Side-chain substitutions in a minibinder against LolB

The site on the alphaproteobacterial outer-membrane lipoprotein LolB posed a mixed chemical problem. Formed mostly from loops, it set aromatic rings among charged side chains and backbone polar groups, so a binder had to cover nonpolar surface while accommodating groups that otherwise interact with water. All structures and effects described here were predicted computationally, and none was measured in the laboratory.

Target sequence: MTGKKHSKPTDVQLEWLRRGLSQPGGKLPLFDGNGKQISEKTVRSCIEHGWAAPWFDNPVKPDWLICKLTDEGRRVASAISDN

Starting 66-residue binder: SMTLIEQIMPIVIWFLGQSTDPNLEEEIRWIAKQTVKDQGIKLTKAELKALSDEAITAFFAWRAAQ

Each candidate was made from the best design so far and compared with it. Substitutions refer to the binder and were carried forward only where stated.

1. E26V replaced a helix 2 glutamate that lay against target F31. The predicted effect was negative. No reliable binding pose emerged, but β-branched valine may have suited the helix less well than glutamate.

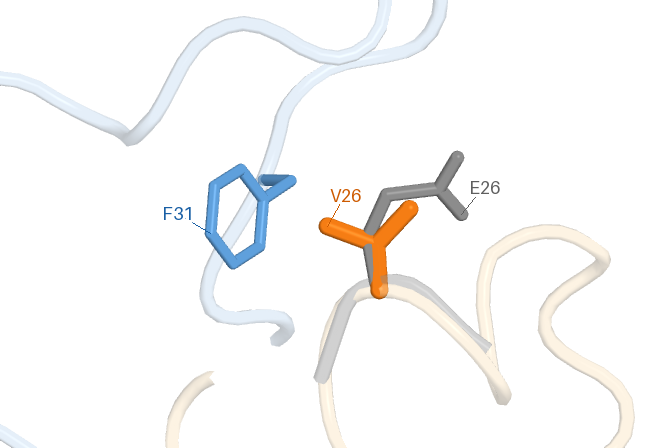
E26V beside target F31, with the old side chain in gray, the new one in orange and target residues in blue. In every panel, a dashed line is a polar contact in that particular model; the description keeps to bonds found in a majority of the models.

2. D21E lengthened a loop aspartate that formed a salt bridge with target R19. It was computed to be unfavorable, and the binder's placement became uncertain. Since the charge was unchanged, aspartate's shorter reach or its loop geometry probably mattered.

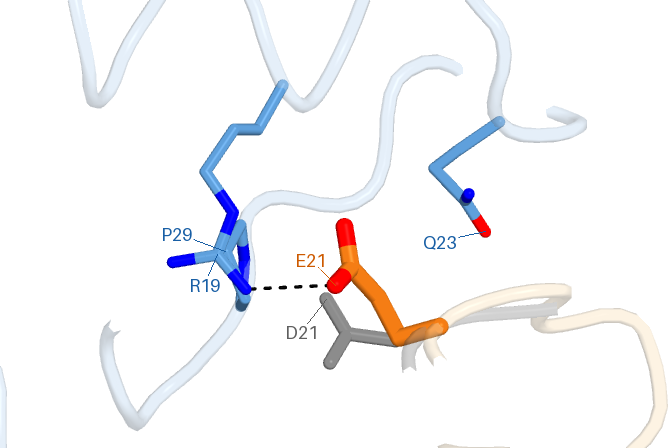
D21E with target R19, Q23 and P29.

3. E26P put proline in place of the glutamate next to target F31. The predicted effect was strongly negative. The complex could not be modelled with confidence; proline, which lacks a backbone amide hydrogen, likely disrupted helix 2.

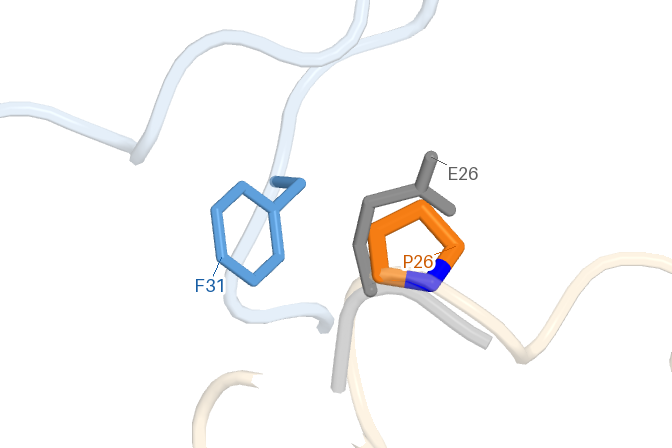
E26P laid onto the earlier design's pose, near target F31.

4. E27D shortened a helix 2 glutamate that formed a salt bridge with target K27, hydrogen-bonded to the target L30 backbone and rested against target L30 and F31. This candidate was computed to be highly unfavorable and gave no dependable pose. A shorter side chain presumably could not reach all these partners together.

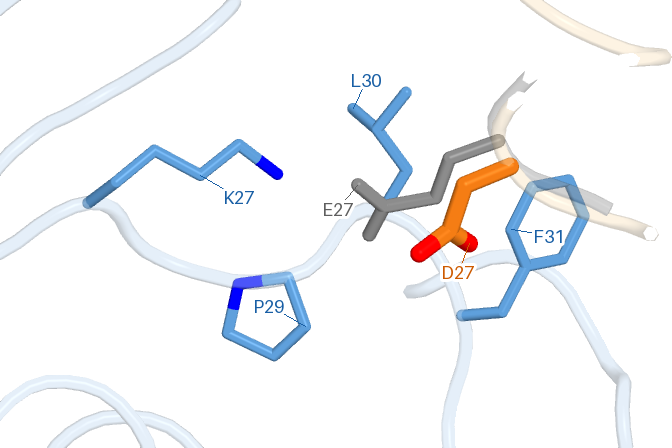
E27D superimposed on the earlier design's pose, with target K27, P29, L30 and F31.

5. T20M changed a loop threonine that hydrogen-bonded to target Q23 through both backbone and side chain. The predicted effect was neutral. Methionine kept only the backbone bond, suggesting that the threonine hydroxyl was dispensable.

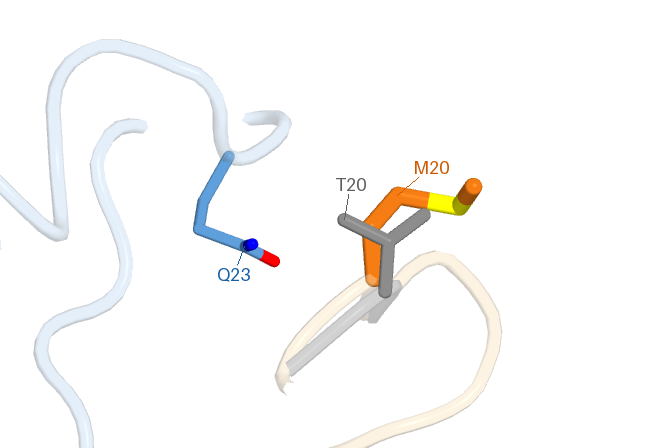
T20M next to target Q23.

6. D38V removed a helix 2 aspartate that made a salt bridge with target K61 and a hydrogen bond with target W64. The computed result was unfavorable. The pose was uncertain, but valine's side chain can form neither interaction, a plausible cause.

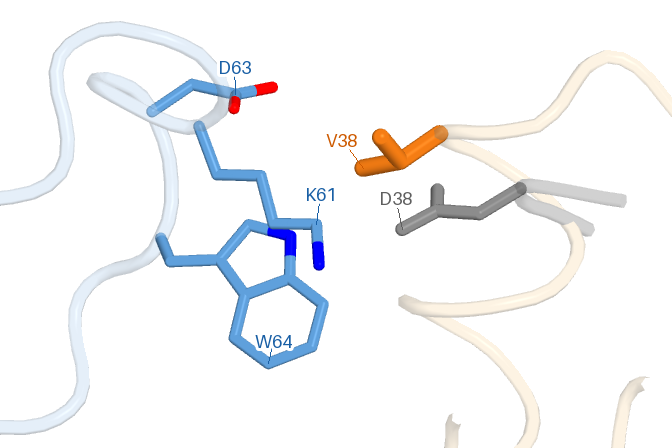
D38V with target K61, D63 and W64.

7. F15W enlarged a helix 1 ring that sat against target W55 and I66. Its predicted effect was negative. No trustworthy arrangement of the chains was obtained; the indole may have been too bulky for the space.

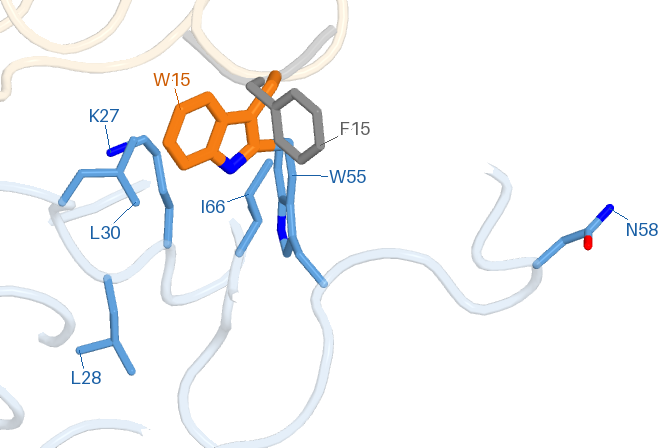
F15W among target K27, L28, L30, W55, N58 and I66.

8. F15V exchanged the same ring, beside target W55 and I66, for a small aliphatic group. The substitution was computed to be favorable and was carried forward. Valine contacted target K27, F56 and I66, and binder D38 gained packing against target W64. Together with F15W, this suggested that less bulk here let the binder seat better.

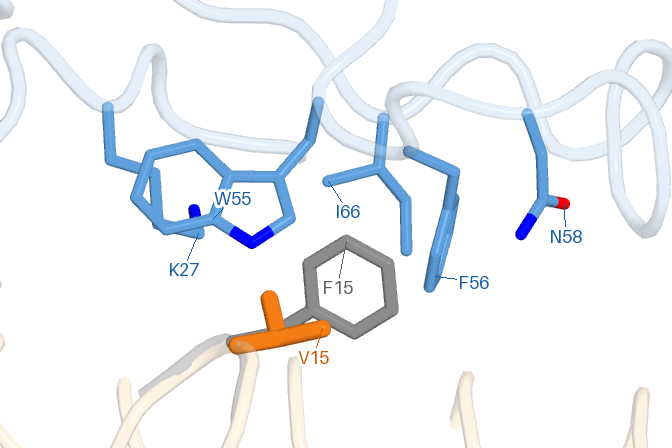
F15V with target K27, W55, F56, N58 and I66.

9. W14E put an acid in place of a helix 1 tryptophan that now leaned on target F56. The predicted effect was strongly positive, and this candidate became the best design so far. Glutamate hydrogen-bonded to target W55, while binder W30 gained contact with target L65. A polar partner for target W55, relief from bulk, or both could account for the gain.

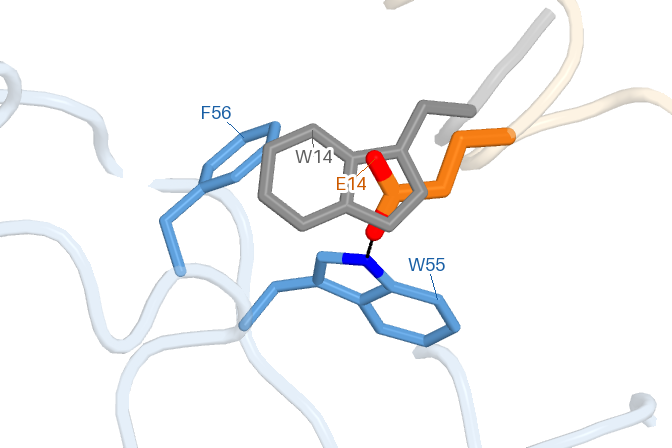
W14E beside target W55 and F56.

10. D38N neutralized the aspartate, which at this stage hydrogen-bonded to and lay against target W64. Little change was predicted. Asparagine only grazed target K61, D63 and W64, so neither the charge nor a close contact seemed essential in this background. Valine's earlier penalty may have reflected its nonpolar, branched shape or the different parent design.

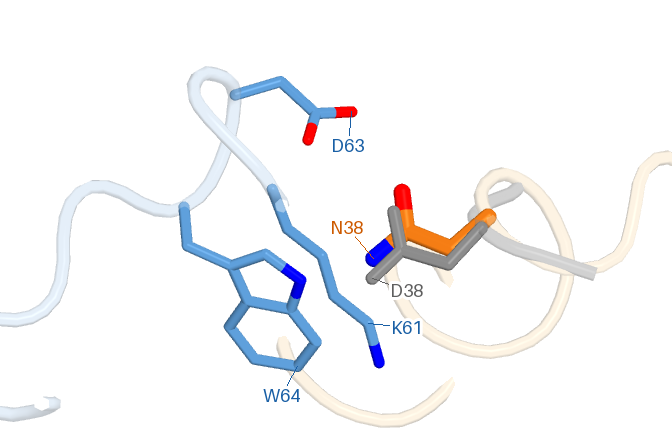
D38N near target K61, D63 and W64.

11. N23V altered a loop asparagine in contact with target F31. It was computed to be very unfavorable. Valine held no persistent contact with the target. Asparagine readily adopts turn conformations that valine resists, so the loop's shape may also have suffered.

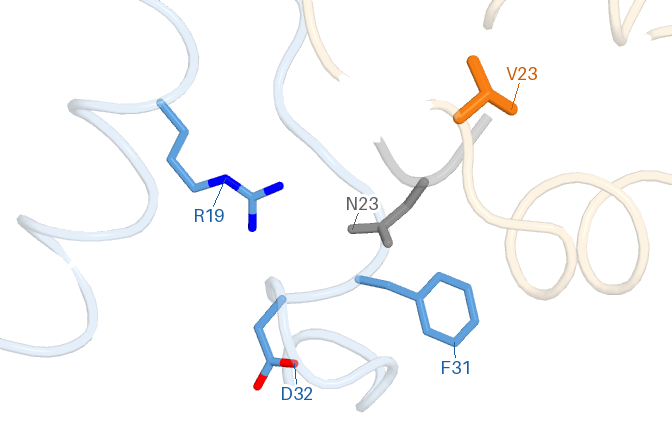
N23V with target R19, F31 and D32.

12. E27K reversed the charge of the glutamate that engaged target K27, L30 and F31. A large negative effect was predicted, with no well-defined pose. The new lysine probably repelled target K27, and it could not accept a hydrogen bond as the carboxylate could.

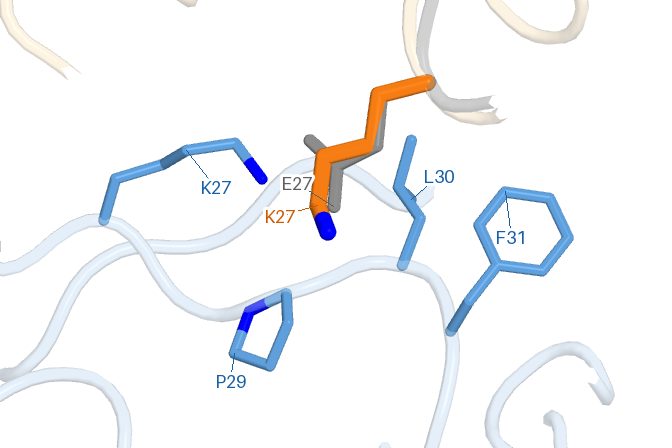
E27K overlaid on the earlier design's pose, with target K27, P29, L30 and F31.

13. T20L replaced the threonine whose backbone and hydroxyl bonded to target Q23. The predicted effect was negative. Leucine made only marginal contact with target Q23, and binder S19 also lost its hydrogen bond to that residue. Because methionine had been tolerated, leucine's branching was a likelier cause than the missing hydroxyl.

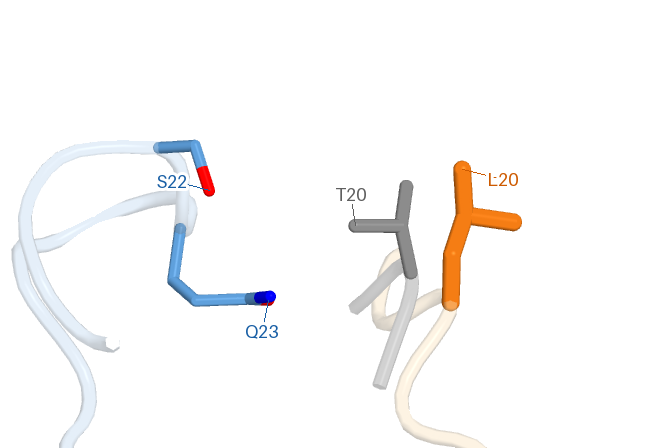
T20L beside target S22 and Q23.

14. I31L swapped a helix 2 isoleucine, then nestled against target W64 and I66, for its isomer. This was computed to be unfavorable. Leucine reached only target W64; binder E14 and V15 lost their contacts with target W55, and binder W30 parted from target L65. The altered shape apparently disturbed the fit of both helices.

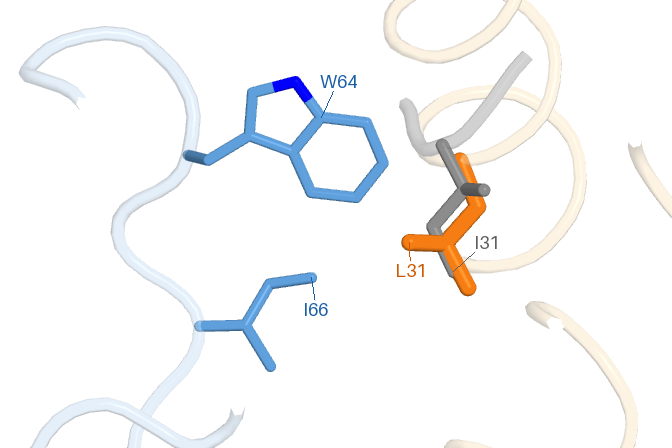
I31L with target W64 and I66.

15. E27D, now in the F15V/W14E background, shortened the glutamate that met target K27, L30 and F31. The predicted effect was strongly negative. Aspartate kept the salt bridge and its packing with target L30, but lost the backbone hydrogen bond and the contact with target F31. Binder V15, L16 and N23 also separated from target W55, K27 and F31, respectively. Charge without sufficient reach appeared inadequate.

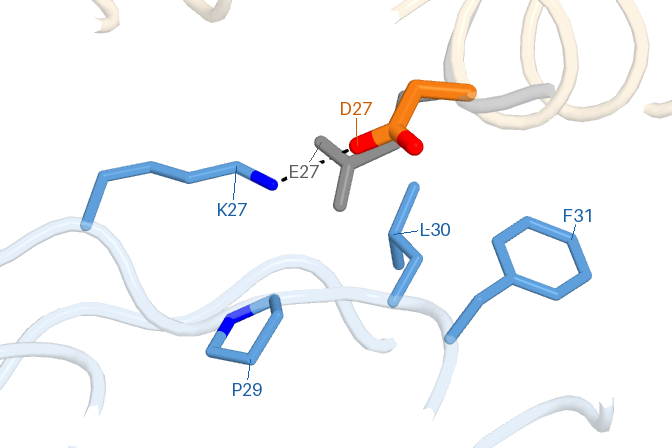
E27D among target K27, P29, L30 and F31.

16. Q18R introduced a positive charge at a loop glutamine resting on target P24. The computed outcome was essentially unchanged. Arginine kept that contact, although binder W30 lost its contact with target L65. The methylene groups of either side chain probably sufficed to cover the proline.

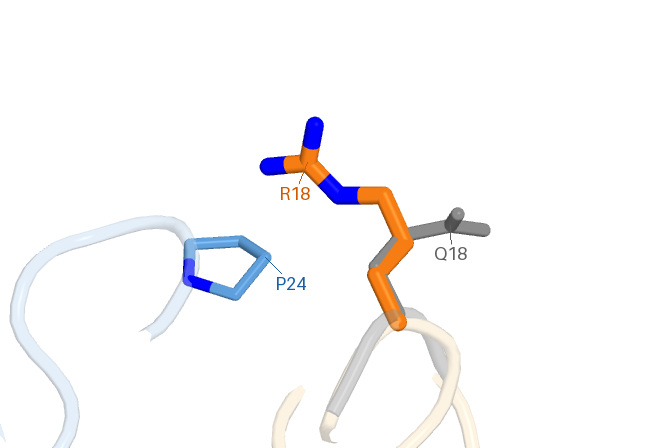
Q18R next to target P24.

17. E26L placed leucine where glutamate had adjoined target F31. The predicted effect was positive, and the substitution was retained. Leucine contacted both F31 and G35 of the target. It likely offered the ring a nonpolar surface while supporting the helix better than valine or proline, though those were tried in the starting background.

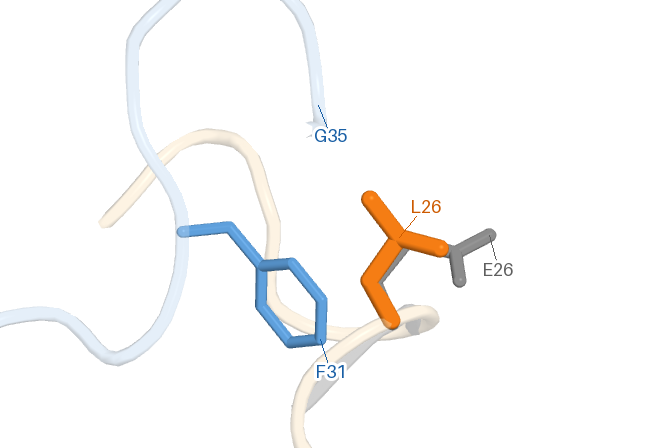
E26L with target F31 and G35.

18. I11T put a smaller, polar residue at a helix 1 isoleucine that touched target W64. The substitution was computed to be about neutral. Threonine contacted target F56 and W64, and its similar β-branched shape may have preserved the fit.

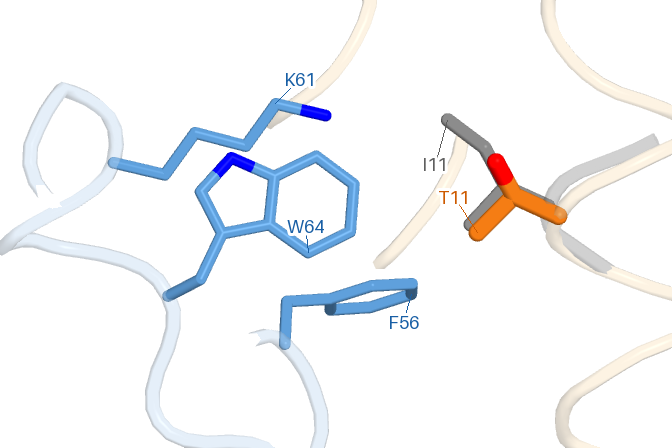
I11T near target F56, K61 and W64.

The best design overall was candidate 17, which carried W14E/F15V/E26L. It was computed to be far more favorable than the starting design, and its interface was predicted with confidence.

Final sequence: SMTLIEQIMPIVIEVLGQSTDPNLELEIRWIAKQTVKDQGIKLTKAELKALSDEAITAFFAWRAAQ

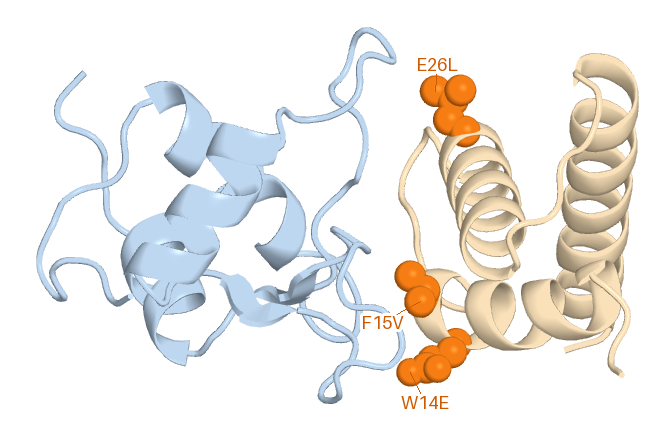
The final complex, with the target in pale blue, the binder in pale orange and the W14E/F15V/E26L side chains as orange spheres.

Overall, the predictions favored a binder with glutamate at position 27, long enough to reach both target K27 and the target L30 backbone. In the binder loop, they favored D21 opposite target R19, N23 beside target F31 and D32, and a residue at position 20 that preserved the backbone bond to target Q23. Helix 1 did best with glutamate at position 14, hydrogen-bonded to target W55, and a small nonpolar side chain at 15. Helix 2 did best with leucine at 26 against target F31, isoleucine at 31 against target W64 and I66, and a small polar residue at 38. Binder W30 spanned target L30, F31, W64 and I66, but was never varied. Binder positions 11 and 18 each tolerated the one alternative tried.

The predictions disfavored tryptophan at binder position 14, aromatic bulk at 15, leucine at 20 or 31, a longer acid at 21, and valine at 26 or 38. The largest computed penalties came from valine at 23, proline at 26, and shortening the side chain or reversing its charge at 27.